Engineer: The target is a group-specific protein from Bacillaceae: MGRNKYEGSWIESNFIEIDWMLSKENLVELLKSVVNGTSQFTHQQICNWCDKHYTDETELDGEKLYDVLEDISTQWDLYLTNTYTLKELQHMDFSKVKLPIEWFERWVGELS

The starting antibody Fv, with heavy (HC) and light (LC) chains each numbered sequentially, is: VH: QITLKESGPTLVKPTQTLTLTCTFSGFSIGTGPDDYSWIRQPPGKALEWLASISGYGLKIYNPSLKSRLTVTKDTSKNQVVLTMTNMDPVDTATYYCARLEEGGFAYWGQGTLVTVSS VL: DIQMTQSPSSLSTSVGDRVTITCRASQDISDDVAWYQQKPGKAPKLLIYDASNLYSGVASRFSGSGSGTDFTFTISSLQPEDVATYFCQQTYRAPLTFGQGTKLEIK

Analyst: All structures and binding effects here are computed, not measured.

Engineer: LC D32, in CDR-L1, lies against target K87 and forms a salt bridge with it. Is LC D32Y bad news for binding?

Analyst: Yes, predicted binding suffers, so the start remains the working design. The variant can't be placed reliably on the target, but the likely cost is losing a negative charge beside that lysine.

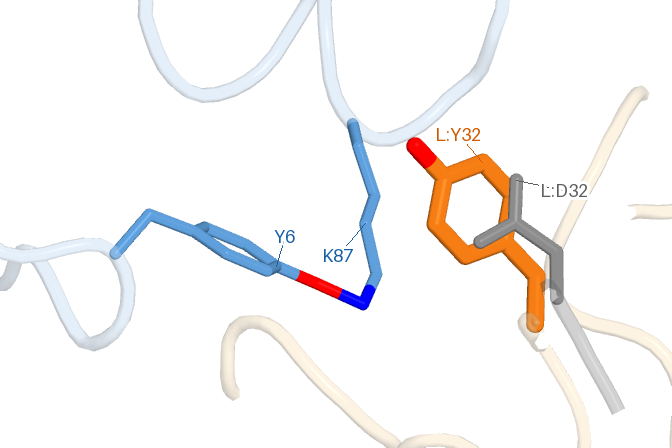
LC D32Y with target Y6 and K87, showing the old side chain in gray, the new one in orange and target residues in blue. These views use one predicted model apiece and draw its polar contacts as dashes; the description keeps to bonds found in a majority of the models.

Engineer: LC Y92, in CDR-L3, rests on target T85 and makes a backbone-to-backbone hydrogen bond with target L86. How would binding shift with LC Y92W?

Analyst: It is predicted to stay about level, so the tyrosine stays. The pose moves, but tryptophan keeps both contacts. Either ring apparently covers the threonine, and the hydrogen bond doesn't involve the side chain.

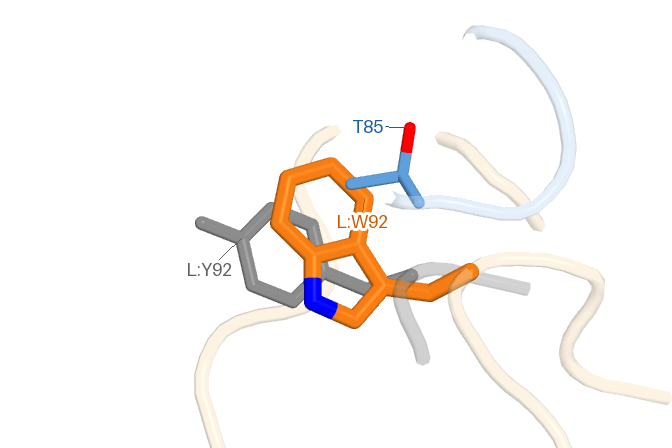
LC Y92W with target T85.

Engineer: HC L58, in CDR-H2, touches target L80. Does the HC L58Y variant bind more tightly or more loosely than the working design?

Analyst: Neither, by prediction, and it isn't kept. The binder shifts, the tyrosine meets target Q44 and F94, and HC K66 reaches target D77. This looks like an even trade of contacts.

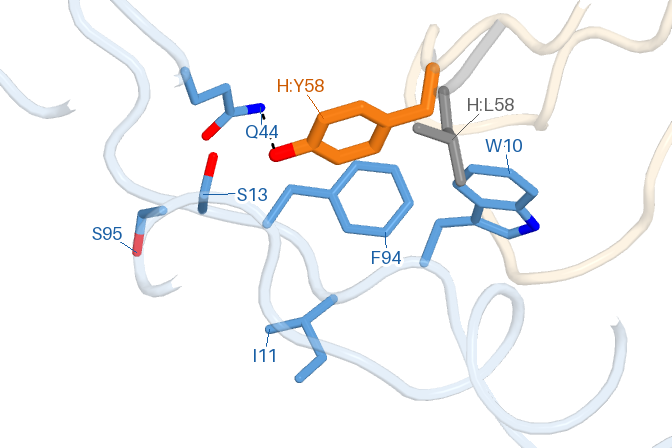
HC L58Y with target W10, I11, S13, Q44, F94 and S95, the old binder laid onto the new pose.

Engineer: HC G32, in CDR-H1, has no lasting contact with the target. If we make HC G32T, do we lose affinity?

Analyst: No, computed affinity holds about steady, and the glycine stays. The pose shifts, but threonine finds no consistent partner either, which probably explains the tie.

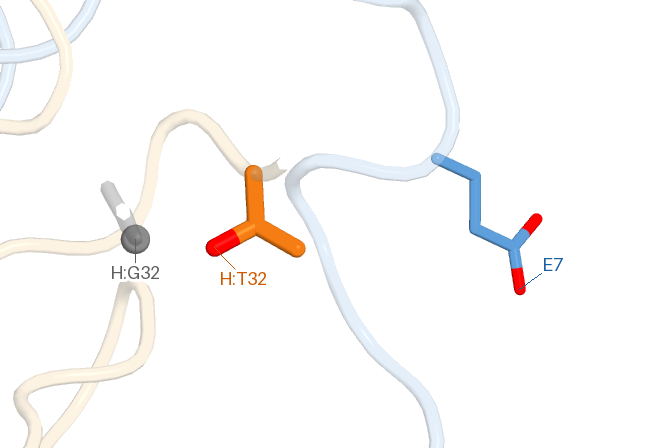
HC G32T with target E7.

Engineer: LC A94, in CDR-L3, also lacks a stable contact. True or false: LC A94F would cost some binding.

Analyst: False; the predicted gain is large, and the edit enters the working design. Phenylalanine settles against target T81, L86 and L89. Elsewhere, HC Y56 picks up target E12, while LC L96 loses target L86. The ring likely covers a hydrophobic patch that alanine is too short to reach.

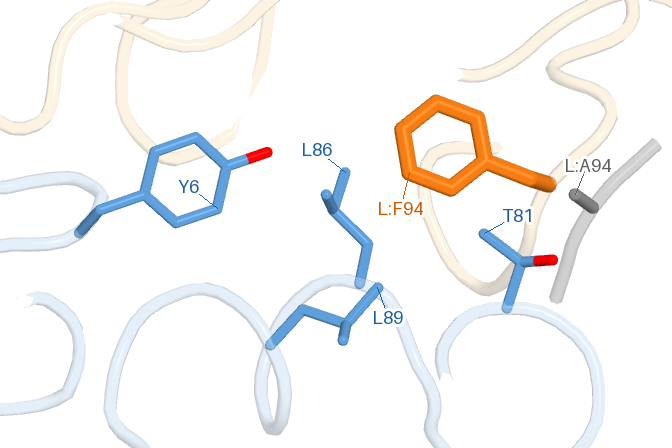
LC A94F with target Y6, T81, L86 and L89.

Engineer: HC L58 now touches target W10, D77, L80 and F94. Does HC L58F hurt binding?

Analyst: No, modelled binding is essentially unchanged, so leucine remains. In a shifted pose, the ring keeps those contacts except target D77, while HC S54 gains target W10 and HC Y56 gains target I11. Either hydrophobic side chain seems to serve.

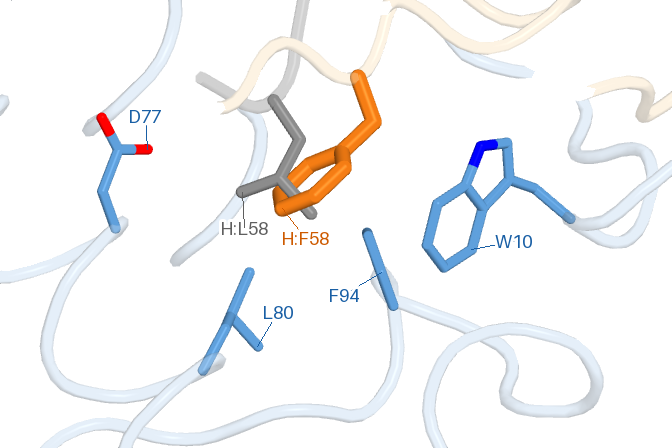
HC L58F with target W10, D77, L80 and F94.

Engineer: HC D35, in CDR-H1, forms a salt bridge with target K5 in the starting design, but has no steady partner in the working design. Is HC D35F bad news?

Analyst: No, good news: predicted binding rises, and the edit is carried forward. The ring contacts target L86, L89 and Q90. HC E102 gains a hydrogen bond to target H91, and HC Y56 loses target E12. Replacing an unpaired charge with a nonpolar ring probably helps bury the same leucines that LC F94 touches.

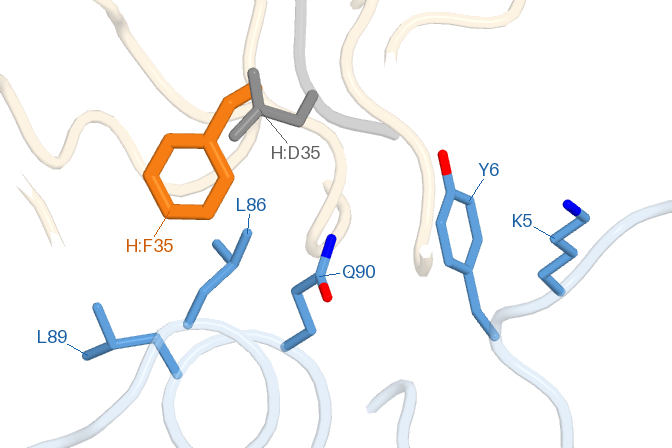
HC D35F with target K5, Y6, L86, L89 and Q90.

Engineer: HC L58 now sits against target D77, L80, T81 and L89. How would binding respond to HC L58H?

Analyst: It is expected to weaken, so leucine stays. The pose moves, and histidine keeps target D77 and L80 but exchanges target T81 and L89 for target F94. Since tyrosine and phenylalanine are tolerated in earlier variants, histidine's polarity is a likelier problem than its ring shape.

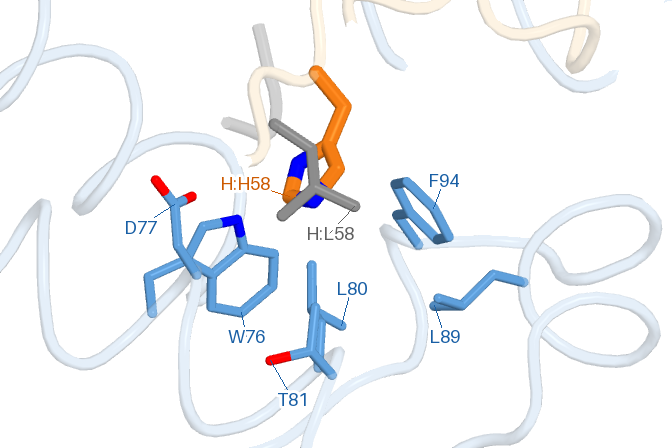
HC L58H with target W76, D77, L80, T81, L89 and F94.

Engineer: HC I60, in CDR-H2, leans on target T81. Is the HC I60A variant tighter or looser than the working design?

Analyst: Tighter in the predictions, and it becomes the working design. Alanine only grazes target T81, while HC P33 gains contact with target W10. Less bulk may let the neighbouring loops settle better, though the contacts don't establish that.

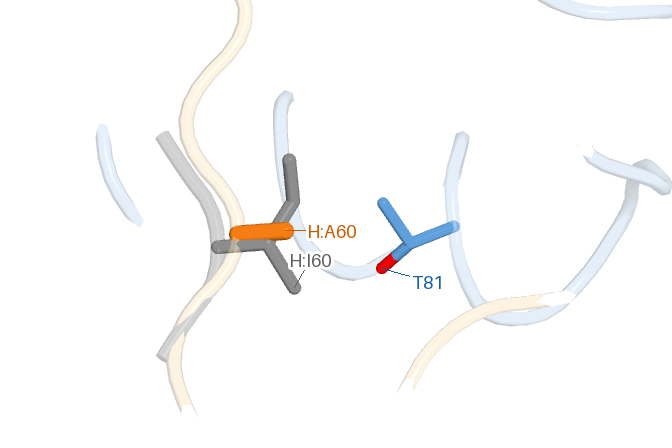
HC I60A with target T81.

Engineer: LC T91, in CDR-L3, just brushes target L86. Do we lose affinity with LC T91A?

Analyst: No, predicted affinity is about the same, and the edit is set aside. Alanine brushes the same leucine, suggesting that threonine's hydroxyl and methyl groups add little here.

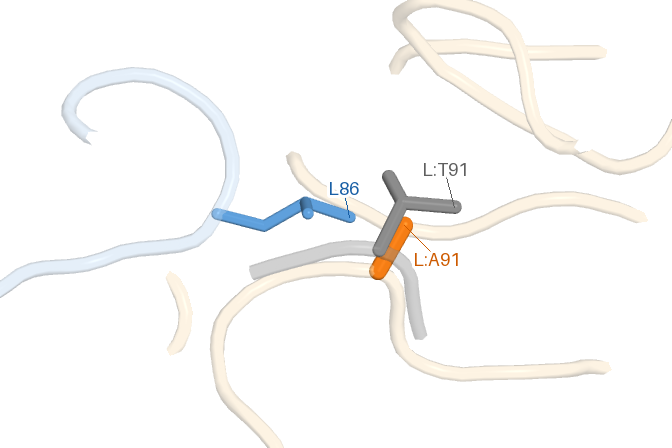
LC T91A with target L86.

Engineer: HC G32 now makes faint contact with target W10. True or false: HC G32L would cost some binding.

Analyst: False; computed binding is retained, but with no gain the glycine stays. Leucine only skims target Y6. HC F35 gains contact with target L89 while HC P33 loses target Q90, changes that may cancel out.

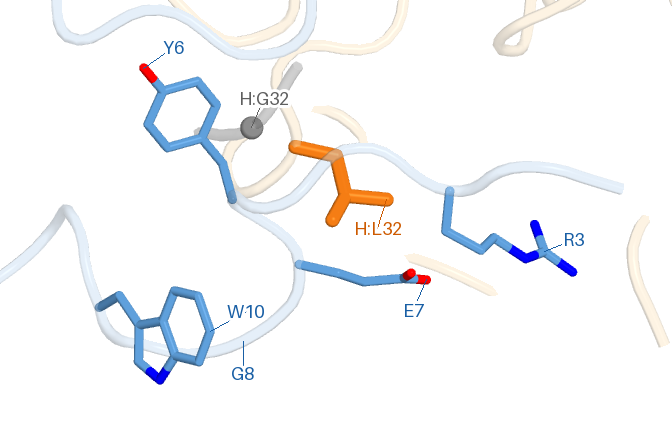
HC G32L with target R3, Y6, E7, G8 and W10.

Engineer: With HC A60 in place, HC L58 touches target D77, L80 and L89. Does HC L58H hurt binding in this setting?

Analyst: Yes, it hurts predicted binding and is left out. The binder takes a different pose, with histidine against target K5, D51, S73, T74 and D77, hydrogen bonding to both aspartates. Those polar contacts apparently don't make up for leaving the target's leucines, although the changed pose makes the cause hard to isolate.

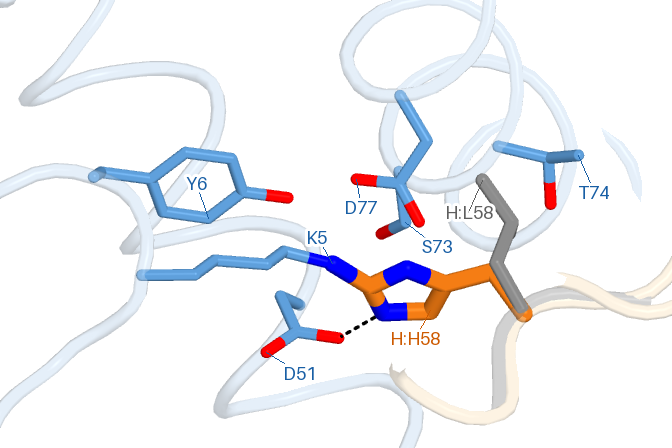
HC L58H with target K5, Y6, D51, S73, T74 and D77, the old binder laid onto the new pose.

Engineer: HC P33, in CDR-H1, nestles against target Y6, W10 and Q90. Is HC P33G bad news for binding?

Analyst: No, the prediction is neutral, and proline remains. Glycine keeps only light contact with target W10 and Q90. The contacts don't explain why losing that packing costs so little.

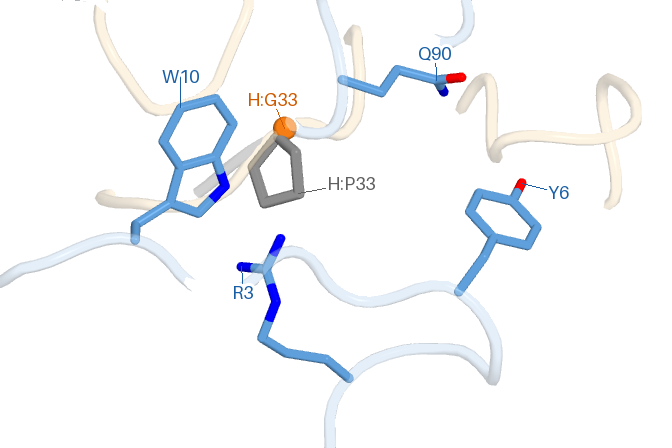
HC P33G with target R3, Y6, W10 and Q90.

Engineer: HC A60 lightly touches target T81. How would binding shift with HC A60S?

Analyst: It is expected to hold level, so alanine stays. Serine makes the same glancing contact. With alanine ahead of isoleucine and level with serine, small size seems to matter more than polarity.

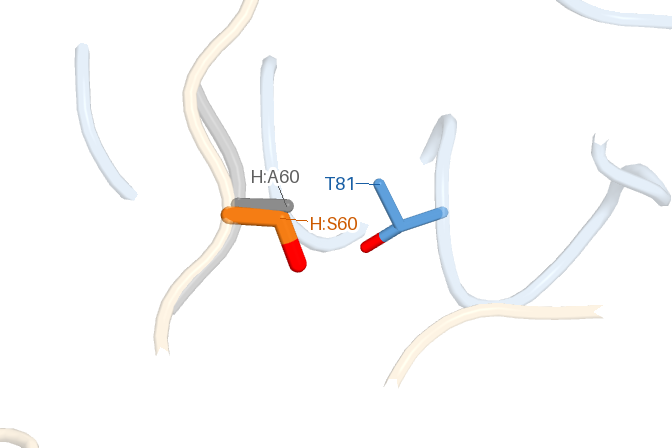
HC A60S with target T81.

Engineer: HC F27, in CDR-H1, has no persistent target contact. Does the HC F27P variant bind more tightly or more loosely?

Analyst: Neither; it is modelled to bind about as well, and isn't adopted. Proline doesn't engage the target either, probably because this position lies outside the binding surface.

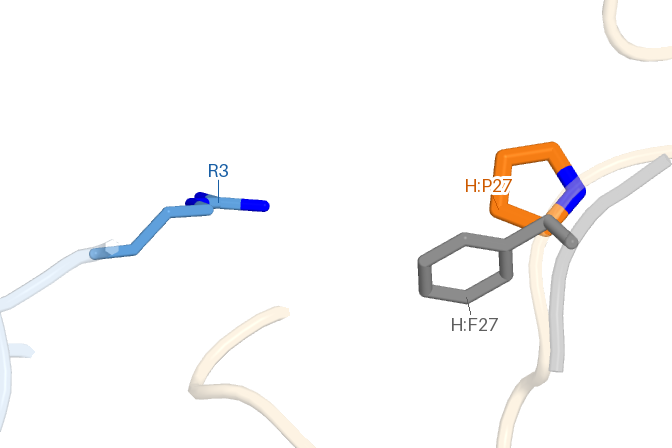
HC F27P with target R3.

Engineer: Which design comes out best overall?

Analyst: The one carrying LC A94F, HC D35F and HC I60A. It is predicted to bind far better than the start, and its interface is modelled with confidence.

Its sequence is: VH: QITLKESGPTLVKPTQTLTLTCTFSGFSIGTGPDFYSWIRQPPGKALEWLASISGYGLKAYNPSLKSRLTVTKDTSKNQVVLTMTNMDPVDTATYYCARLEEGGFAYWGQGTLVTVSS VL: DIQMTQSPSSLSTSVGDRVTITCRASQDISDDVAWYQQKPGKAPKLLIYDASNLYSGVASRFSGSGSGTDFTFTISSLQPEDVATYFCQQTYRFPLTFGQGTKLEIK

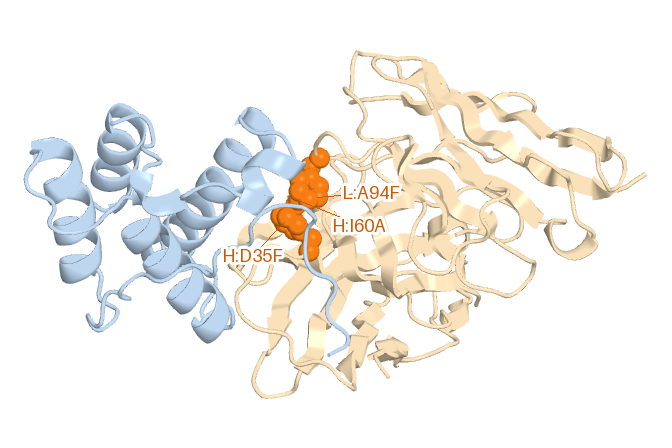
The whole final complex, with the target in pale blue, the binder in pale orange and the side chains that differ from the start as orange spheres.

Engineer: What does this target want from a binder?

Analyst: Above all, the predictions favor hydrophobic cover for the helical patch around target L86 and L89. Phenylalanine at LC 94 gives the largest predicted gain, phenylalanine at HC 35 adds to it, and HC L100 also touches target L86. Nearby, they favor a hydrophobic side chain such as leucine at HC 58, against target L80, and a small one, alanine or serine, at HC 60.

Polar contacts surround that patch in the best model. LC D31, D32 and D50 form salt bridges with target K87, HC E102 hydrogen bonds to target H91, and the backbone of LC 92 pairs with that of target L86. HC D34 pairs with target R3, HC K59 with target D51, and HC T31 with target E12. Of the charged positions here, only LC 32 is tested by a variant.

The predictions argue against trading the LC D32 charge for tyrosine, placing histidine at HC 58, or keeping a bulky isoleucine at HC 60. The edits tried at HC 27, 32 and 33 and at LC 91 and 92 make little computed difference. What the predictions favor is nonpolar rings on the target's leucines, with acidic side chains kept around target K87.